# Substitutions in a minibinder against a possible transcriptional regulator from Mycobacteriales

An arginine on a target helix was the most distinctive residue of this site, meeting the starting minibinder through salt bridges, aromatic packing and a backbone hydrogen bond. The target was a possible transcriptional regulatory protein from Mycobacteriales. All structures and binding effects were computed, not measured.

Target sequence: MALLLREAIGDTLRSARSGQGKTLREVSDSARVSLGYLSEVERGRKEASSELLAAICGALDVPLSQVLSEVSERLARREAPVAASEAALASTAGSLSGIDVATKVVIPQVRAMAAA

Starting binder: PPYYPYNPNYLYRPDENGDYIYEYDPRTGRYERMYFDIGPDGDDISEDDREDLLEILELKSEEELRRFLRRVRRLYQ

Structure prediction before any mutation:
């Protein structure tokens, strides 16, 4: 079950706000966005621009980089991690030349072999 | 039935495709549309939608929210 980026961002922001015990109104006032806009962002209905995302993170007093790291973790948990991880690990770990792909094989992937 | 809360910054307008709440934005002088997936009976509201509706509409409980939604939907039928 894939998670859209705007959903992961919204989930992360809502978790951060809720973890601080702050209301939508408190954070929206501090970030200078409307209460409805913040609600739409947190529910994954709107994508915040980089500027608005930074303003919301500032209102939460958390670094944007920390939010993006948590977004990445949420996305990773919802991507097909077992199938993708097993395929990636099997390709890389099981192939004696798989390390070349990481460095820069220009791929003759003619496709007999594991490709990147 | 009890009186529903009134807040001039918010308008509720149900339509055939869903439920919209309009929020007044004083910076633009316009109402901006929000969408909530409430379902036909108001029983299928996600936790996040419910929590936000309660704060936005200044309602005290899920039961008050359901009564509000049913009443407003009847008026706009």
């Amino acid at each position: 079950m894939a998670l859209l980026l705007r959903e992961a961002i919204g989930d992360t922001l809502r978790s951060a706000r809720s973890g601080q015990g702050k209301t939508l109104r408190e954070v929206s006032d501090s970030a200078r966005v409307s209460l409805g806009y913040l609600s739409e962002v947190e529910r994954g209905r709107k994508e915040a621009s980089s500027e608005l995302l930074a303003a919301i993170c500032g209102a939460l007093d958390v670094p944007l980089s920390q939010v993006l790291s948590e977004v990445s973790e949420r996305l990773a948990r919802r991507e097909a991690p077992v199938a993708a991880s097993e395929a990636a690990l099997a390709s890389t770990a099981g192939s004696l030349s798989g390390i070349d792909v990481a460095t820069k094989v220009v791929i003759p992937q003619v496709r007999a072999m594991a490709a990147a | 039935p009890p009186y529903y809360p009134y807040n001039p910054n918010y308008l509720y307008r149900p339509d055939e495709n869903g439920d919209y709440i309009y929020e007044y934005d004083p910076r633009t002088g316009r109402y901006e549309r929000m969408y909530f997936d409430i379902g036909p009976d108001g029983d299928d509201i996600s936790e996040d939608d419910r929590e936000d509706l309660l704060e936005i509409l200044e309602l005290k409980s899920e039961e008050e929210l359901r009564r509000f939604l049913r009443r407003v939907r009847r008026l706009y039928q």

That arginine, target Arg43, and its neighbours Arg14 and Arg45 faced acidic residues on the binder's first helix, while binder strands 3 and 4 lay along target Ser34 through Arg43. Each mutant was made from, and compared with, the best binder so far, called the parent sequence.

## Tyr10 to Leu, Glu23 to Leu, Asp52 to Trp

This mutant was predicted to bind far more loosely than the parent sequence. Binder Glu23 had hydrogen-bonded to target Ser34 and the backbone of Leu35 and Gly36. Binder Asp52 had formed salt bridges with target Arg14 and Arg43, whereas Tyr10 only grazed target Leu35. No reliable pose emerged, plausibly because hydrophobic side chains could not replace those polar bonds.

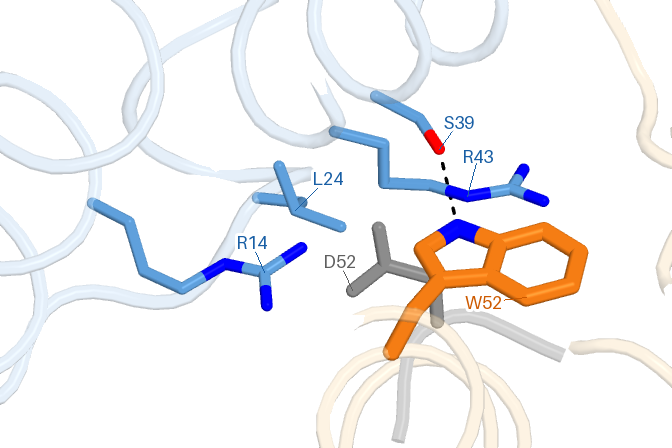
Asp52 to Trp, with the old side chain gray, the new one orange, and target Arg14, Leu24, Ser39 and Arg43 blue. These views use one predicted model apiece and draw its polar contacts as dashes; the text goes by what most predictions agree on, which may be fewer bonds.

## Glu32 to Phe, Asp48 to Asn, Leu59 to Phe

These substitutions probably left the binder holding the target more tightly, according to the prediction, and were carried forward. On strand 4, Glu32 had lacked a stable partner, but Phe32 rested against target Gly36, Tyr37, Glu40 and Lys46. Binder Asn48 still touched target Arg14, giving up a salt bridge but also a like-charge approach to target Asp11. Position 59 stayed out of contact. The aromatic packing was a plausible cause, although it was not isolated.

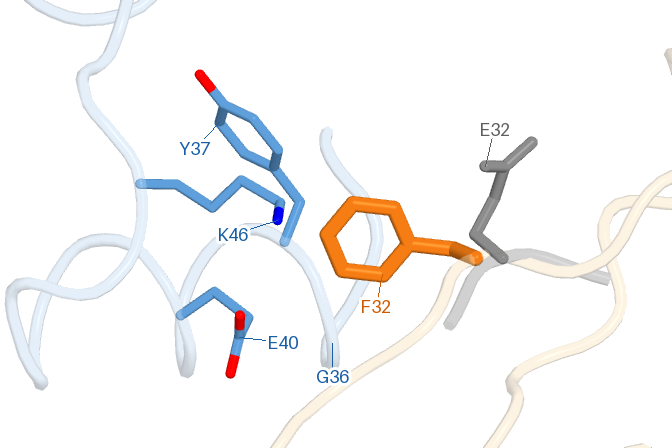
Glu32 to Phe beside target Gly36, Tyr37, Glu40 and Lys46.

## Glu23 to Asp, Phe32 to Ile, Glu55 to Gln

Introduced into the parent sequence, these substitutions produced a large loss in predicted binding. The shorter Asp23 reached the backbone of target Gly36 but missed Ser34, and Ile32 only brushed target Ser34 and Tyr37. Neutral Gln55 kept its hydrogen bond to the backbone of target Leu24, but lost the one to Arg25 and the packing against Thr23. Reach, shape and charge may all have mattered.

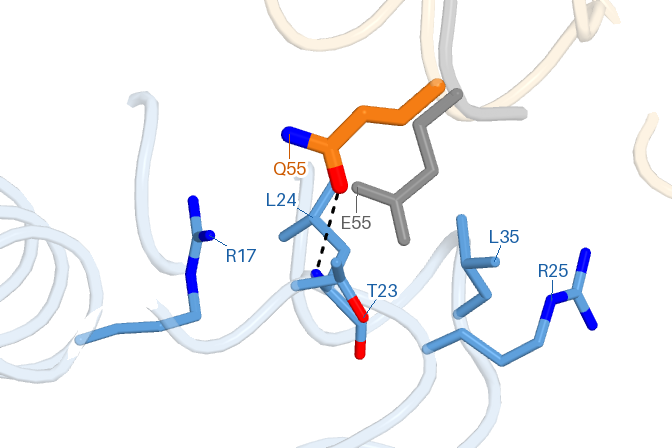
Glu55 to Gln near target Thr23, Leu24 and Arg25.

## Asp19 to Val

With Asp19 to Val, the modelled complex seemed far more tightly bound, and this mutant became the parent sequence. Neither side chain on strand 3 touched the target consistently, and binder Asp49 lost its salt bridge to target Arg45, so contacts did not explain the gain. Valine generally suits strands better than aspartate and may have steadied the fold.

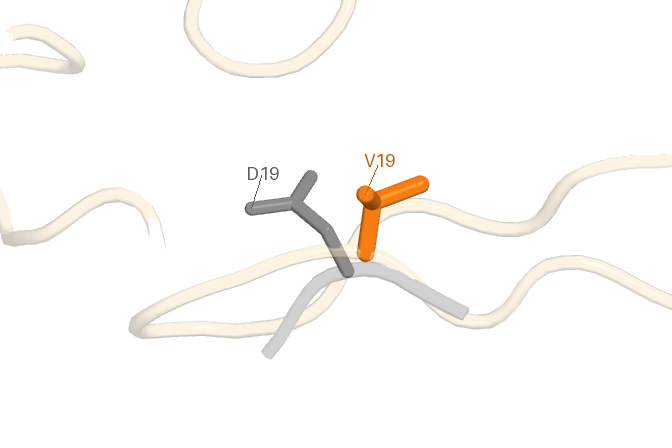
Asp19 to Val, with no target residue close enough to draw.

## Glu23 to Trp, Asp49 to Pro, Ile56 to Thr

The predicted outcome was a much looser binder than the parent sequence, with no dependable placement on the target. Binder Glu23 had bonded to target Ser34 and Gly36, Asp49 had paired with target Arg43, and Ile56 had covered target Leu35. Tryptophan's bulk, proline's strain on a helix and threonine's polarity could each have contributed.

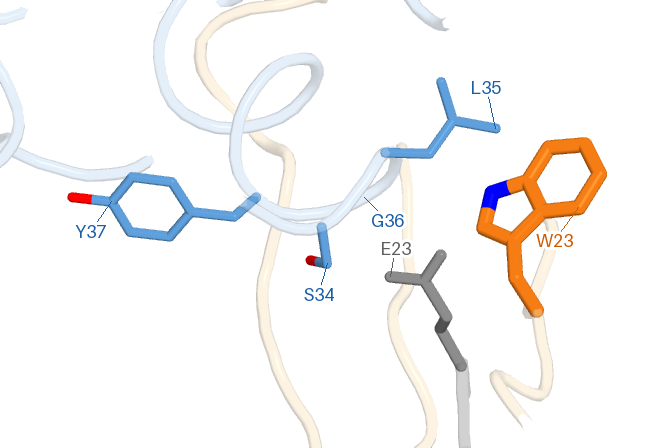
Glu23 to Trp, overlaid on the parent's pose, with target Ser34, Leu35, Gly36 and Tyr37.

## Arg33 to His, Met34 to Arg, Tyr35 to Asp

These strand 4 substitutions were expected to leave the binder attached less tightly. Arg34 kept methionine's packing and added a salt bridge to target Glu40 and a hydrogen bond to Ser34. Binder Asp35 kept the backbone hydrogen bonds and paired with target Arg45, while position 33 remained marginal. However, binder Phe32 came away from target Gly36, Tyr37 and Glu40, suggesting that the new charge pairs did not repay the lost packing.

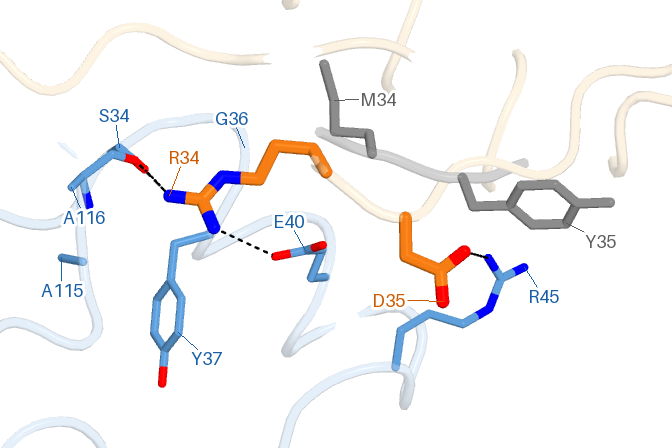
Met34 to Arg and Tyr35 to Asp near target Ser34, Gly36, Tyr37, Glu40 and Arg45.

## Arg71 to Glu

Introduced into the parent sequence, Arg71 to Glu produced essentially no change in predicted binding and was not kept. Neither residue on helix 2 engaged the target, which probably explained why charge reversal was tolerated.

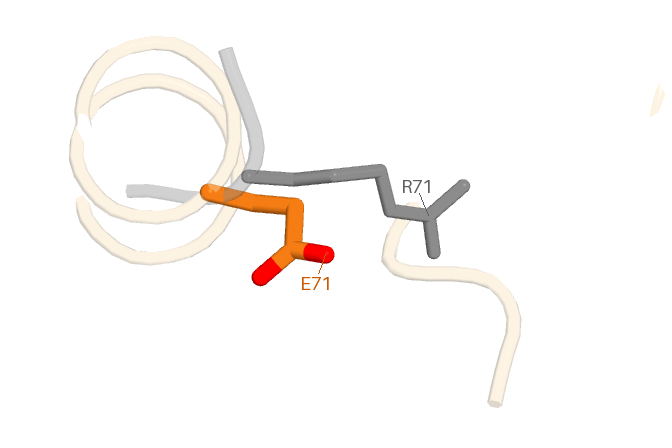
Arg71 to Glu, with no target residue in drawing range.

## Ile21 to Leu

With Ile21 to Leu, the computed complex seemed about as tightly bound, and the parent sequence stood. The substitution exchanged similar hydrophobic side chains on strand 3, neither in lasting contact with the target.

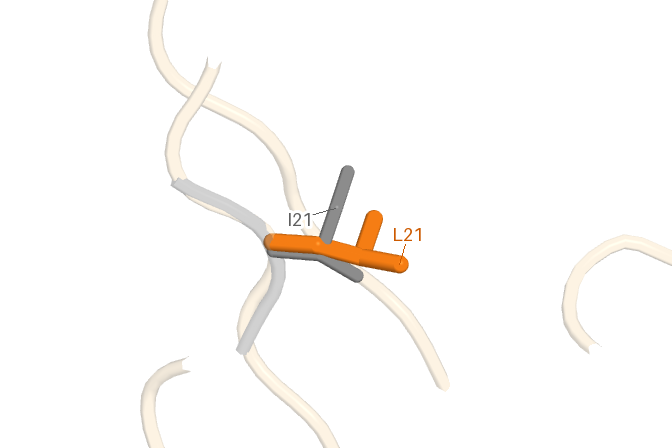
Ile21 to Leu, with no target residue near enough to show.

## Met34 to Ala, Asn48 to Asp, Asp52 to Glu

This mutant was modelled as far more weakly bound than the parent sequence. The longer Glu52 kept the salt bridges to target Arg14 and Arg43 and reached Arg17, but also approached the like charge of target Glu42. Binder Ala34 lost contact with target Gly36, while Asp48 still lay against target Arg14. Binder Asp49 switched its salt bridge from target Arg43 to Arg14, and binder Tyr35 lost its backbone bond to target Arg45. Repulsion, thinner packing or this rearrangement may have outweighed the added pairing.

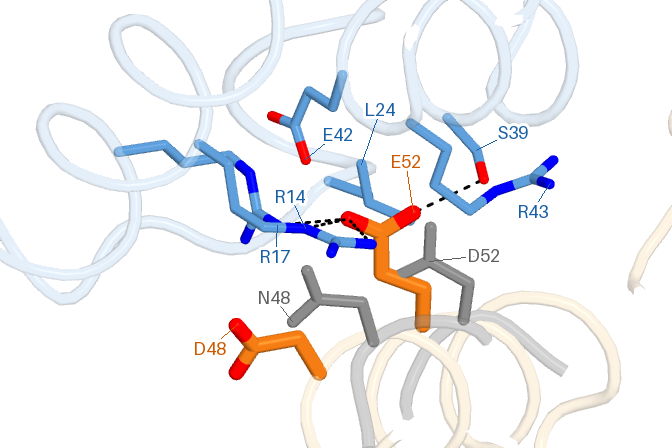
Asp52 to Glu and Asn48 to Asp among target Arg14, Arg17, Glu42 and Arg43.

## Val19 to Arg, Glu23 to Phe, Phe32 to Tyr

By prediction, these substitutions probably left the binder gripping much less tightly. Phe23 lost glutamate's hydrogen bonds to target Ser34 and Gly36, and Tyr32, although aromatic, retained none of phenylalanine's packing. Arg19 made no stable contact but replaced the valine favored earlier. The tyrosine's disengagement could therefore have reflected the accompanying substitutions as much as its hydroxyl.

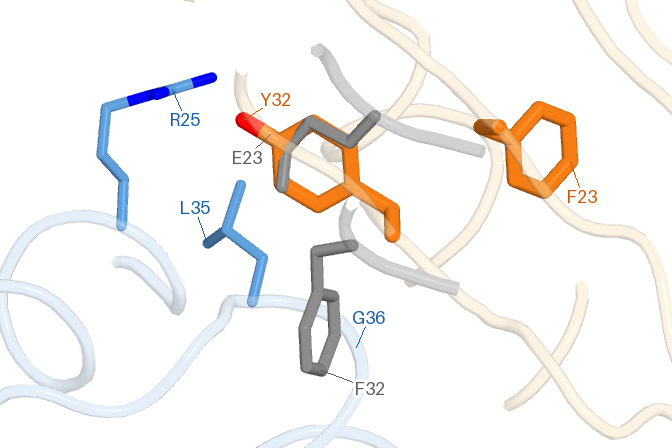
Phe32 to Tyr and Glu23 to Phe, with the parent overlaid on the new pose, near target Arg25, Leu35 and Gly36.

## Tyr10 to Asp, Phe36 to Trp, Glu55 to Lys

Placed in the parent sequence, these substitutions caused a steep loss in computed binding, leaving no trustworthy pose. Binder Glu55 had accepted hydrogen bonds from the backbone of target Leu24 and Arg25, which a lysine side chain cannot do. Enlarging Phe36, which had leaned on target Arg43, or putting a charge at position 10 near target Leu35 may also have hurt.

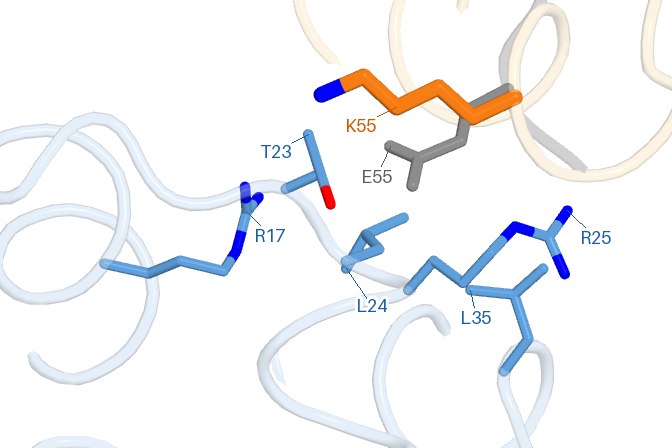
Glu55 to Lys, superimposed on the parent's pose, near target Thr23, Leu24 and Arg25.

## Phe32 to Thr, Tyr35 to Asp, Asp52 to Asn

With these substitutions, the predicted complex seemed far more loosely bound, and its arrangement was uncertain. The mutant lacked the Phe32 ring that had met target Tyr37, the Tyr35 ring beside target Arg45, and the Asp52 charge between target Arg14 and Arg43. Their contributions could not be separated.

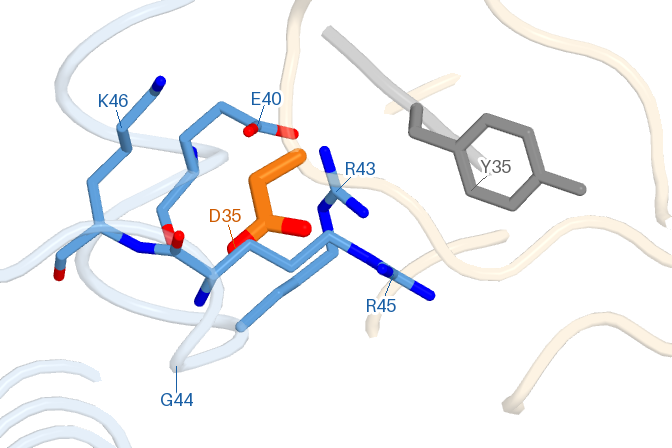
Tyr35 to Asp, laid onto the parent's pose, with target Glu40, Arg43, Arg45 and Lys46.

## Pro8 to Glu, Ile21 to Leu, Asp44 to Glu

This mutant was predicted to bind more tightly than the parent sequence and replaced it. None of these positions held a target contact before or after, so the interface offered no direct explanation. Ile21 to Leu alone had been neutral, which pointed to the loop substitutions at 8 and 44, or to the combination.

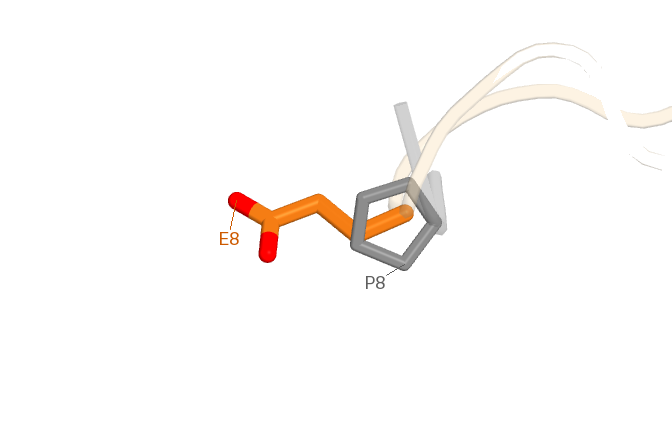
Pro8 to Glu, with no target residue close enough to appear.

## Asn48 to Tyr, Asp49 to Trp, Glu55 to Tyr

These helix 1 substitutions were expected to leave the binder far less tightly attached. Tyr48 added contacts with target Asp11 and Arg43, but Trp49 gave up the salt bridge to target Arg43. Tyr55 packed more widely and hydrogen-bonded to target Thr23, yet lost the bonds to the backbone of Leu24 and Arg25. Binder Glu58 also lost its salt bridge to target Arg25. Extra aromatic surface apparently could not replace carboxylates on this basic patch.

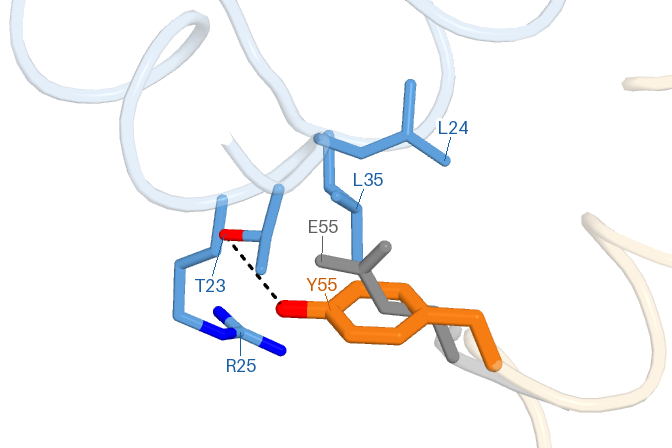
Glu55 to Tyr beside target Thr23, Leu24, Arg25 and Leu35.

## Arg27 to Trp

Introduced into the parent sequence, Arg27 to Trp made little net difference to predicted binding and was not retained. Neither side chain at this loop position settled against the target, so the new ring presumably had little to contribute.

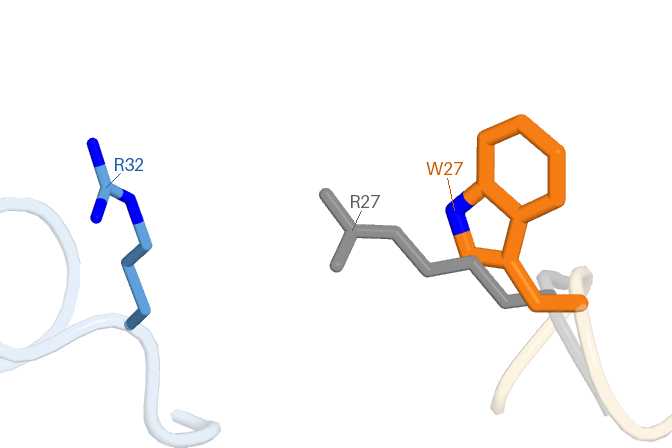
Arg27 to Trp with target Arg32.

## Ile56 to Met

With Ile56 to Met, the modelled complex seemed more loosely bound. Methionine on helix 1 kept isoleucine's contact with target Leu35 and also reached Ser39, so lost contacts were not the explanation. The branched, less flexible isoleucine may simply have fitted better.

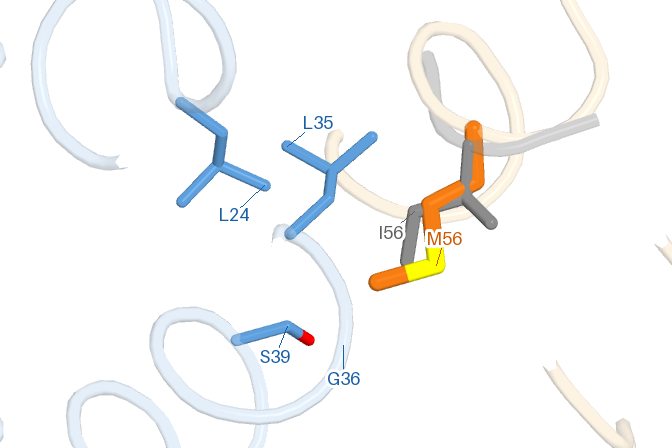
Ile56 to Met among target Leu24, Leu35, Gly36 and Ser39.

## The resulting binder and the target's preferences

The best design carried Pro8 to Glu, Asp19 to Val, Ile21 to Leu, Glu32 to Phe, Asp44 to Glu, Asp48 to Asn and Leu59 to Phe. It was predicted to bind far better than the starting binder, with a confidently modelled interface.

Final binder: PPYYPYNENYLYRPDENGVYLYEYDPRTGRYFRMYFDIGPDGDEISENDREDLLEILEFKSEEELRRFLRRVRRLYQ

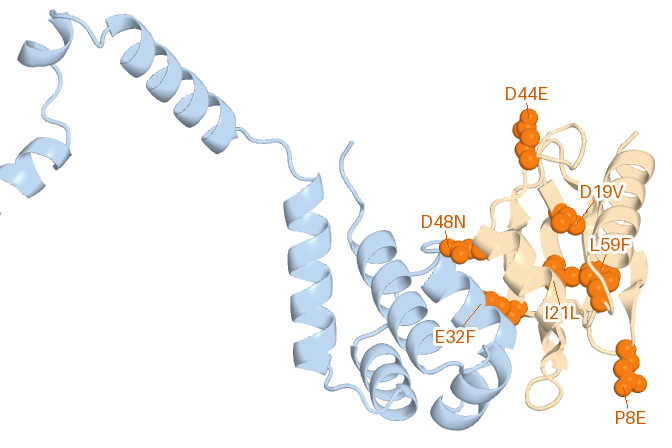
The final complex, with the target pale blue, the binder pale orange, and side chains differing from the start as orange spheres.

The predictions favored an acidic helix against the target's arginines: binder Asp52 between target Arg14 and Arg43, supported by binder Asp49 and Glu51, with Glu58 in the following loop meeting target Arg25. They also favored glutamates at binder positions 23 and 55 to accept hydrogen bonds from the target backbone, and isoleucine at 56 against target Leu35.

On strand 4, the preferred arrangement placed Phe32 and Met34 over target Gly36 and Glu40, the Tyr35 backbone along target Glu40, Arg43 and Arg45, Phe36 against target Arg43, and Asp37 opposite target Arg45. Outside the interface, valine was strongly preferred to aspartate at binder position 19.

Mostly on the evidence of combined substitutions, the predictions argued against resizing or neutralizing the carboxylates at binder positions 23, 49, 52 and 55, and against sacrificing Phe32 packing, even for additional salt bridges.